# Reading a minibinder's interface with a YnfC family lipoprotein

The surface this binder covers is built mostly from strands, edged by loops, and mixes aromatic and aliphatic side chains with charged and polar ones. It belongs to a YnfC family lipoprotein from Enterobacterales, and the binder is a helical miniprotein of 76 residues.

Target sequence: MVLCFTTALMAGVAWGDDAVEPFQPAMVSLSNELEFDPLRGQVKSFEQVLYDNENSRLMVAKGRFDPGGCLQAYEREDRVNNHVMTLVRESDSNTLVSTRDKRNTIVLNDDCQIVATTNSSQARKLYIYEKGLLVKVKDARDAWVYKEYFYTPEGMPKSTVFYGEEHDVLLITEPKQKLSDPWDFVTEGLDNGVPFYQALKKCQYDKEGNPSVCDFAVDSLVQGGSQQKERQQIRYTTTYY

Starting binder: MKERYREYEPLLEVAPDLDLPQIEEVILIFQMFSKNGLSSGSSVRILSKMFNVSEKEVEEVVKWVYENLFGMEPIN

This is the structural model for those sequences.
């Protein structure tokens, strides 16, 4: 059936009114590499805090965006290991730099997506895009592909493959329910095709449709070992332009 | 030796039971676990079993990488 759907589908109550809106490409790029949950809308700042079942902080991620949606500052704390990463965007540039070590950089393109990273030992990774979405991360000098990202037709994160010489690790995310609850999902982890990990996330949402709190149940099954269970909560504070 | 492992050579002293490809895999999988909601503690336990090495060696790899590669600093 051929529709003149460009006009008809744009008429107010297209079936997409309840559809899961795709993330902005910059948000997908940044959240995949800087370890925070992606957010929709004109985000000004975020704080995302992971708590264990005894209400102790395990991880804190904070970020600030300019009005154009480009990341200006980022901080991630690992409260288990007591370490913090702090990145700031250099004045008049598209480069984020570690405040501890200026050799650690993230270069953004004009669409605020990561195109290259350099660590403190000057090793460099390149970021490859298809249709505006991050699909591969590769070594700059070697032909090695570290990661591939796969998306639903709607542009939501679906799976990630990490490539190792001994372990290929696949993470698969399936949304659990209606498009109005896009963060209520199950993730399964496979190590060389063998399941080792499952997480269930169930969220409450703010007025902008982003999570405000998520309950997070993680069950891991170590090969040849006992099952490990963690019950965690992520609390989100998001401000908007 | 491949260029992408050169940055990890100092870790052979820290984690003598791992070779360079395994060290890189530990680091990359650890980061992936962190993104997907595993605590650092659970990540260390899983990686210890996956690579058949002590949790201490995995912890030392993570600490070294945080401080020497990722531009992280201690919280104190």
């Amino acid at each position: 059936m051929v529709l003149c759907f460009t006009t008809a589908l744009m008429a107010g109550v297209a079936w997409g009114d309840d559809a899961v809106e795709p993330f902005q490409p910059a948000m997908v790029s940044l959240s995949n590499e800087l370890e925070f949950d992606p957010l929709r809308g004109q985000v000004k700042s975020f704080e995302q805090v992971l708590y264990d079942n005894e209400n102790s902080r395990l991880m804190v991620a904070k970020g600030r965006f300019d009005p154009g949606g480009c990341l200006q500052a980022y901080e991630r704390e690992d409260r288990v290991n007591n370490h913090v990463m702090t990145l700031v965007r250099e004045s008049d540039s598209n480069t984020l730099v570690s405040t501890r070590d200026k050799r650690n950089t993230i270069v953004l393109n004009d669409d605020c997506q990561i195109v290259a990273t350099t660590n403190s030992s000057q090793a460099r990774k390149l970021y490859i895009y298809e249709k505006g979405l991050l699909v591969k991360v590769k070594d700059a000098r070697d032909a090695w592909v570290y990661k591939e990202y796969f998306y639903t037709p709607e542009g939501m994160p679906k799976s990630t493959v990490f490539y190792g010489e001994e372990h290929d690790v696949l993470l698969i995310t399936e949304p659990k329910q209606k498009l109005s609850d896009p963060w209520d999902f199950v993730t399964e982890g496979l190590d060389n095709g063998v399941p080792f990990y499952q997480a269930l996330k169930k969220c409450q949402y703010d007025k902008e449709g982003n999570p405000s709190v998520c309950d997070f149940a993680v069950d891991s099954l170590v090969q040849g070992g006992s099952q490990q269970k963690e019950r965690q909560q992520i609390r989100y504070t998001t401000t908007y332009y | 030796m491949k260029e992408r492992y050169r940055e990890y050579e100092p870790l052979l002293e820290v984690a003598p039971d791992l070779d360079l490809p395994q060290i890189e895999e530990v680091i990359l999988i650890f980061q992936m676990f962190s993104k997907n909601g595993l605590s650092s503690g659970s990540s260390v336990r899983i990686l210890s079993k996956m690579f058949n090495v002590s949790e201490k060696e995995v912890e030392e790899v993570v600490k070294w990488v945080y401080e020497n590669l990722f531009g992280m600093e201690p919280i104190n």

Every structure and outcome here comes from prediction, with no binding measured. Each step changes the template, the best binder so far, and is compared with it.

## Step 1: K35L

Binder Lys35, in helix 2, only grazes the target around Ser31 and Glu35. Suppose K35L were present. Would the modelled binder become poorer?

Prediction: Yes, poorer. Leucine rests against target Glu35, while binder Ser40 loses its hydrogen bond to target Asp78. A greasy side chain may suit this polar edge badly.

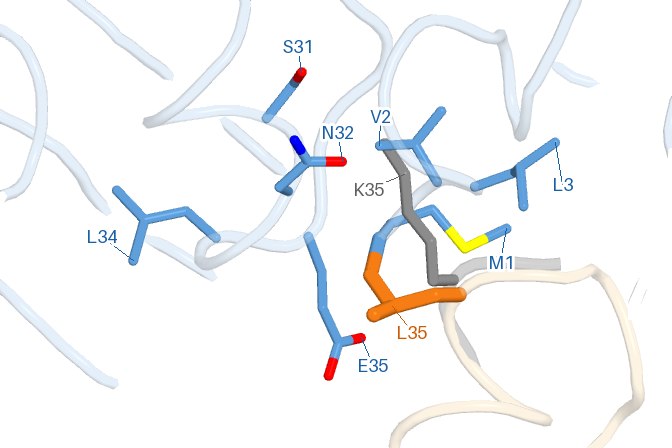
K35L beside target Ser31, Asn32 and Glu35, with the old side chain gray, the new one orange and target residues blue. Throughout, dashed lines are the polar contacts of just the one model drawn; only those that persist from model to model count as bonds in the text.

## Step 2: I46N, K63Q and E67L

In helix 3, Ile46 lies against target Phe196 and Ser220. In helix 4, Lys63 brushes target His83 and Glu67 hydrogen-bonds to it. Would the binder be expected to bind better or worse after I46N, K63Q and E67L?

Prediction: Worse, apparently. Asn46 hydrogen-bonds to Ser220 but leaves Phe196. Gln63 gains a hydrogen bond to His83 as Leu67 loses one. Lost hydrophobic packing could be the cost, but no single change can be blamed.

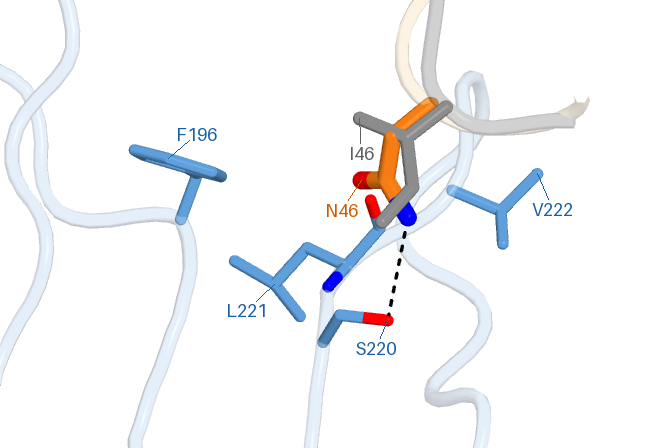
I46N near target Phe196, Ser220 and Val222.

## Step 3: L28V, Q31G and M50R

In helix 2, Leu28 touches target Tyr146 and Gln31 skims target Glu35; Met50, in helix 3, meets target His167 and Asp191. Up, down or flat: where do L28V, Q31G and M50R take predicted binding?

Prediction: Flat. Val28 touches target Phe162 instead, Gly31 stays marginal, and Arg50 forms a salt bridge with Asp191. Binder Arg4 loses two salt bridges, so gains and losses may cancel.

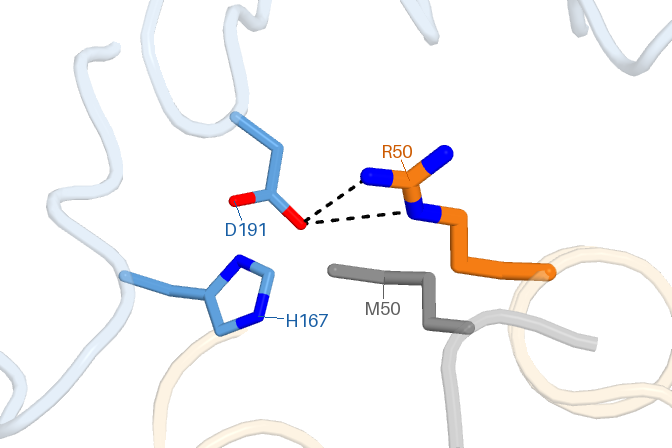
M50R with target His167 and Asp191.

## Step 4: S40A

Ser40, in helix 3, hydrogen-bonds to target Asp78 and Asn81 and touches Val80. With S40A, would the model give us a poorer binder?

Prediction: Yes. Alanine keeps the Val80 contact but has no hydroxyl for either hydrogen bond, which probably explains the decline.

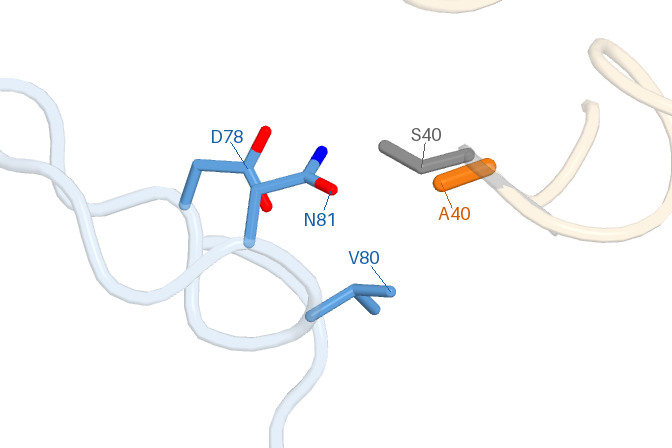
S40A with target Asp78, Val80 and Asn81.

## Step 5: G41K

Next door, Gly41 hardly reaches target Val80. Is predicted binding better or worse after G41K?

Prediction: Neither, it should be similar. Lysine finds no lasting partner on the target and presumably faces solvent.

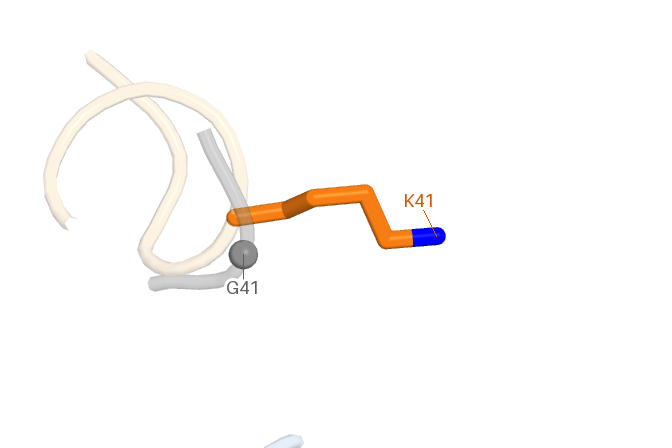
G41K, with no target residue close enough to draw.

## Step 6: K63D

Back in helix 4, Lys63 makes only glancing contact with target His83. Does K63D send computed binding up, down or nowhere?

Prediction: Down. Aspartate sits against His83, but binder Tyr66 loses its packing with target Asp78 and His83. Disturbing that neighbour may matter more than the new contact.

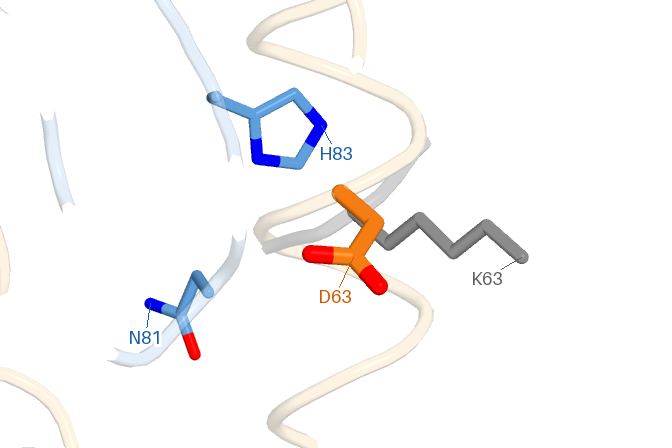
K63D near target Asn81 and His83.

## Step 7: I29Q

Ile29, in helix 2, leans on target Val169. Suppose we make I29Q. Should we expect a poorer binder?

Prediction: No, about as good as before. Glutamine still reaches Val169, suggesting that this contact does not require a purely hydrophobic side chain.

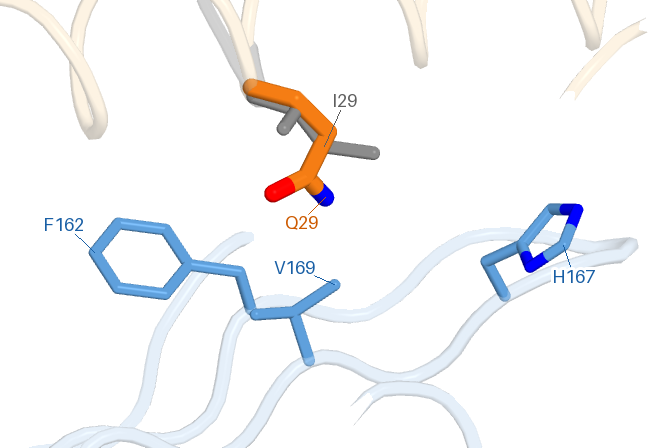
I29Q among target Phe162, His167 and Val169.

## Step 8: K35Y, R45A and F51Y

Lys35 lies loosely beside target Glu35. In helix 3, Arg45 hydrogen-bonds to target Gln228 and pairs with Glu230, while Phe51 touches target His167. Would the modelled binder do better or worse with K35Y, R45A and F51Y?

Prediction: Worse. Tyr35 contacts target Asn32 and Glu35 and hydrogen-bonds to the Glu33 backbone, Tyr51 keeps His167, and Ala45 loses both partners. The missing arginine is a plausible cause, but so is position 35: as in step 1, binder Ser40 loses its bond to target Asp78.

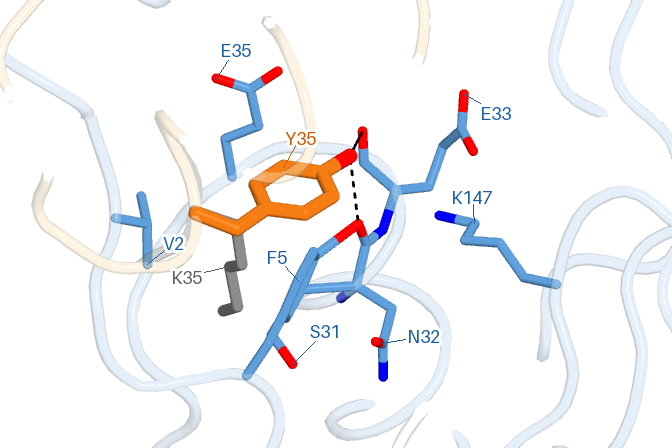
K35Y near target Asn32, Glu33 and Glu35.

## Step 9: E3K, F33M and N36D

Glu3, in helix 1, forms a salt bridge with target Arg141. In helix 2, Phe33 meets target Phe196 and Asn36 meets target Leu171. Up, down or flat for predicted binding with E3K, F33M and N36D?

Prediction: Up, and this becomes the template. Lys3 trades the salt bridge for a backbone hydrogen bond to Arg141. Met33 settles against target Tyr197, and Asp36 hydrogen-bonds to target Thr187 and Tyr197. A carboxylate suits those two hydroxyls and may anchor the helix, though the credit belongs to the three changes together.

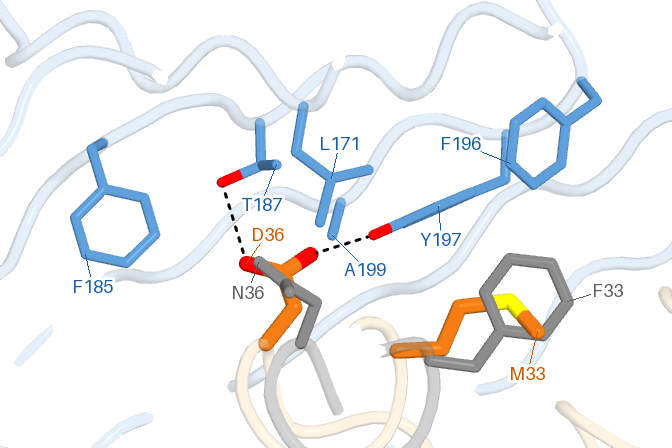
N36D and F33M with target Leu171, Thr187, Phe196 and Tyr197.

## Step 10: L69I

Leu69, in helix 4, touches target Asn119, and its backbone hydrogen-bonds to target Asn104 and Ser120. Suppose L69I were present. Would predicted binding suffer?

Prediction: No, it stays about level. Isoleucine only skirts target Asn119 and Lys125, so the old contacts appear dispensable.

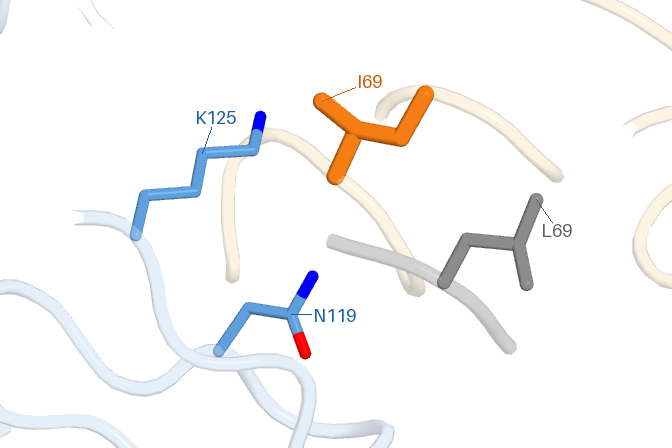
L69I near target Asn119 and Lys125, with the old binder laid onto the new pose.

## Step 11: Y66F

Tyr66, also in helix 4, hydrogen-bonds to target Asp78 and lies against it and His83. Do we expect better or worse binding after Y66F?

Prediction: Worse, apparently. The ring still contacts Asp78 and His83, along with target Asn81, but the hydrogen bond is gone. As with Ser40, a hydroxyl directed at Asp78 seems to count.

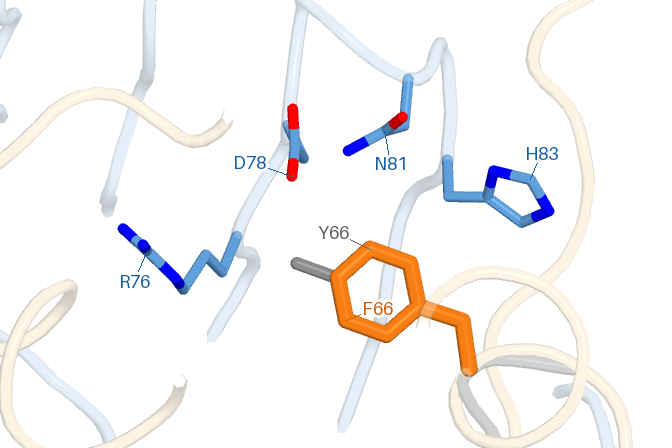
Y66F with target Asp78, Asn81 and His83.

## Step 12: P21L, L28V and F30M

Along helix 2, Pro21 touches target Glu165, Leu28 now touches target Tyr146 and Phe162, and Phe30 has no consistent partner. Do P21L, L28V and F30M move modelled binding up or down, or leave it flat?

Prediction: Flat. Leu21 and Val28 keep those partners, and Met30 finds none. Each position stays nonpolar, which may be enough.

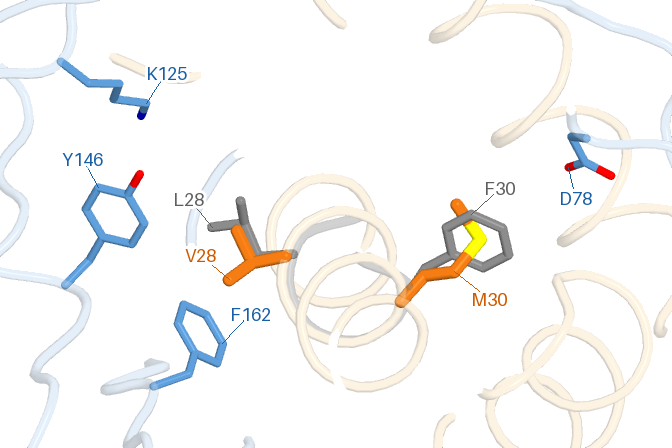
L28V and F30M, with target residues including Tyr146 and Phe162.

## Step 13: E73K

Glu73, in the binder's tail, touches target Arg100 and makes a backbone-to-backbone hydrogen bond with target Val84. Suppose E73K were present. Would the modelled binder become poorer?

Prediction: No, a better one, and it becomes the template. Lysine keeps both contacts and adds a salt bridge to target Asp101. That pairing probably outweighs the like charge of nearby target Arg103, although contacts also rearrange around helix 1.

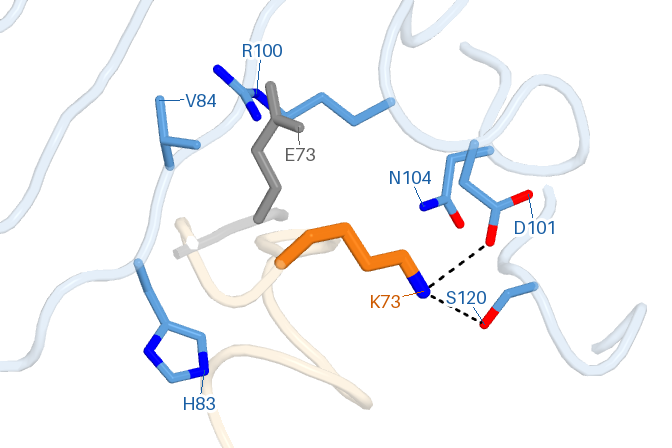
E73K with target Val84, Arg100 and Asp101.

## Step 14: K2L, R4H and E24D

Lys2, near the binder's start, touches target Glu165. Arg4, in helix 1, pairs with target Asp142, hydrogen-bonds to Tyr146 and lies against Trp144. Glu24, in helix 2, hydrogen-bonds to the backbone of target Glu165 and Glu166. Better or worse in the model after K2L, R4H and E24D?

Prediction: Neither, it should be similar. All three new residues contact Glu165. His4 gives up Asp142 and Tyr146, and Asp24 loses Glu166, but binder Lys3 gains a salt bridge to target Asp139. This acidic region seems to offer interchangeable partners.

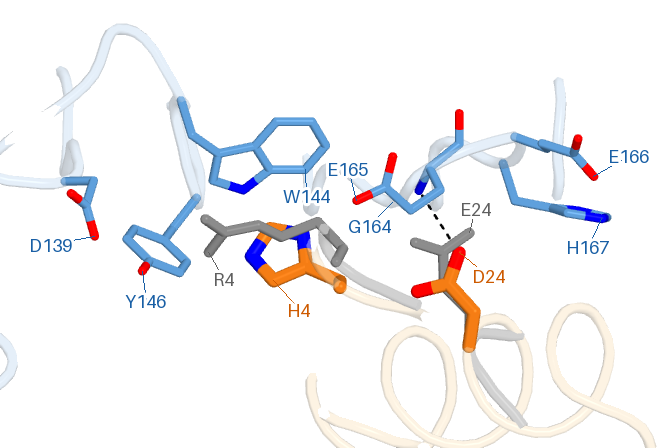
R4H and E24D with target Trp144, Tyr146, Glu165 and Glu166.

## Step 15: S34K

Ser34, in helix 2, hydrogen-bonds to target Glu35 and Arg76. Up, down or flat: what does S34K do to predicted binding?

Prediction: Down, by a large margin. Both hydrogen bonds disappear, lysine's positive charge lands near Arg76, and the binder shifts on the target. Repulsion and extra bulk are the likely reasons.

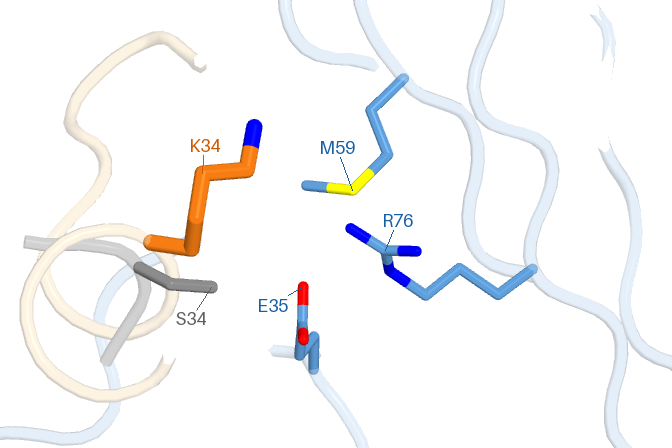
S34K with target Glu35 and Arg76.

## Step 16: P21M, G37S and I75V

Pro21 now just brushes target Glu166. Gly37, in the loop after helix 2, hydrogen-bonds through its backbone to target Gln232. In the tail, Ile75 lies against target Glu77 and Asn82 through Val84, bonding backbone to backbone with Asn82. With P21M, G37S and I75V, would we expect a poorer binder?

Prediction: No, about as good as before. Met21 rests on Glu166, and Val75 loses Glu77 but gains a backbone bond to target Arg100. Ser37 and Val75 preserve the old backbone bonds, which may be why little moves.

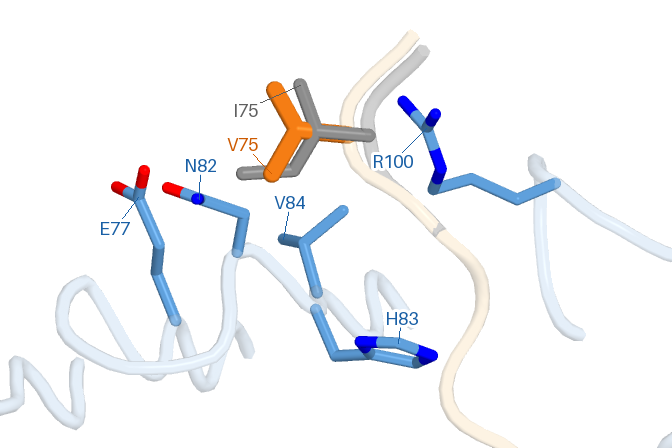
I75V with target Glu77, Asn82, His83, Val84 and Arg100.

## The resulting design

The best design is the one from step 13, carrying E3K, F33M, N36D and E73K. It is predicted to bind far better than the start, with a confidently modelled interface.

Final binder: MKKRYREYEPLLEVAPDLDLPQIEEVILIFQMMSKDGLSSGSSVRILSKMFNVSEKEVEEVVKWVYENLFGMKPIN

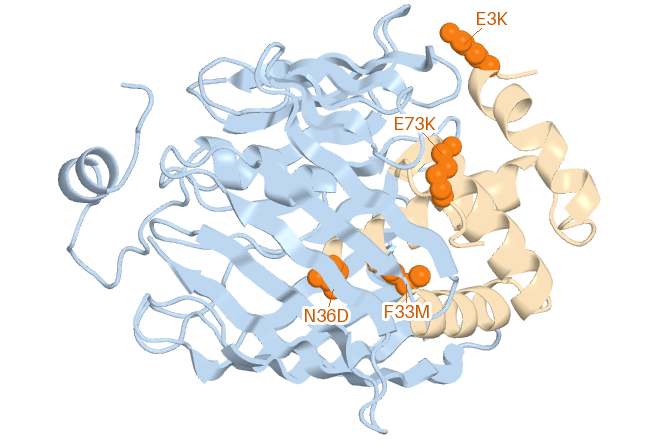
The final complex, with the target pale blue, the binder pale orange and side chains that differ from the start as orange spheres.

## What does this target want?

The predictions favor small or hydroxyl-bearing side chains at precise polar sites: binder Ser34 between target Glu35 and Arg76, and binder Ser40 and Tyr66 both reaching target Asp78. They also favor lysine at binder position 73, opposite target Asp101, and the combination of Lys3, Met33 and Asp36, with the aspartate meeting target Thr187 and Tyr197.

In the final model, binder Leu28, Met32 and Met33 cover the hydrophobic strands around target Phe162, Val169, Leu171 and Tyr197, though Met32 is never varied. The binder's tail holds target Asn82 and Val84 through backbone bonds. Binder positions 21, 28, 29, 41 and 69 tolerate the substitutions tried.

The predictions argue most strongly against lysine at binder position 34, and also against removing either hydroxyl aimed at target Asp78, or placing leucine at binder position 35 or aspartate at 63. Keeping binder Arg45 and Ile46 looks prudent, although each is replaced only alongside other changes.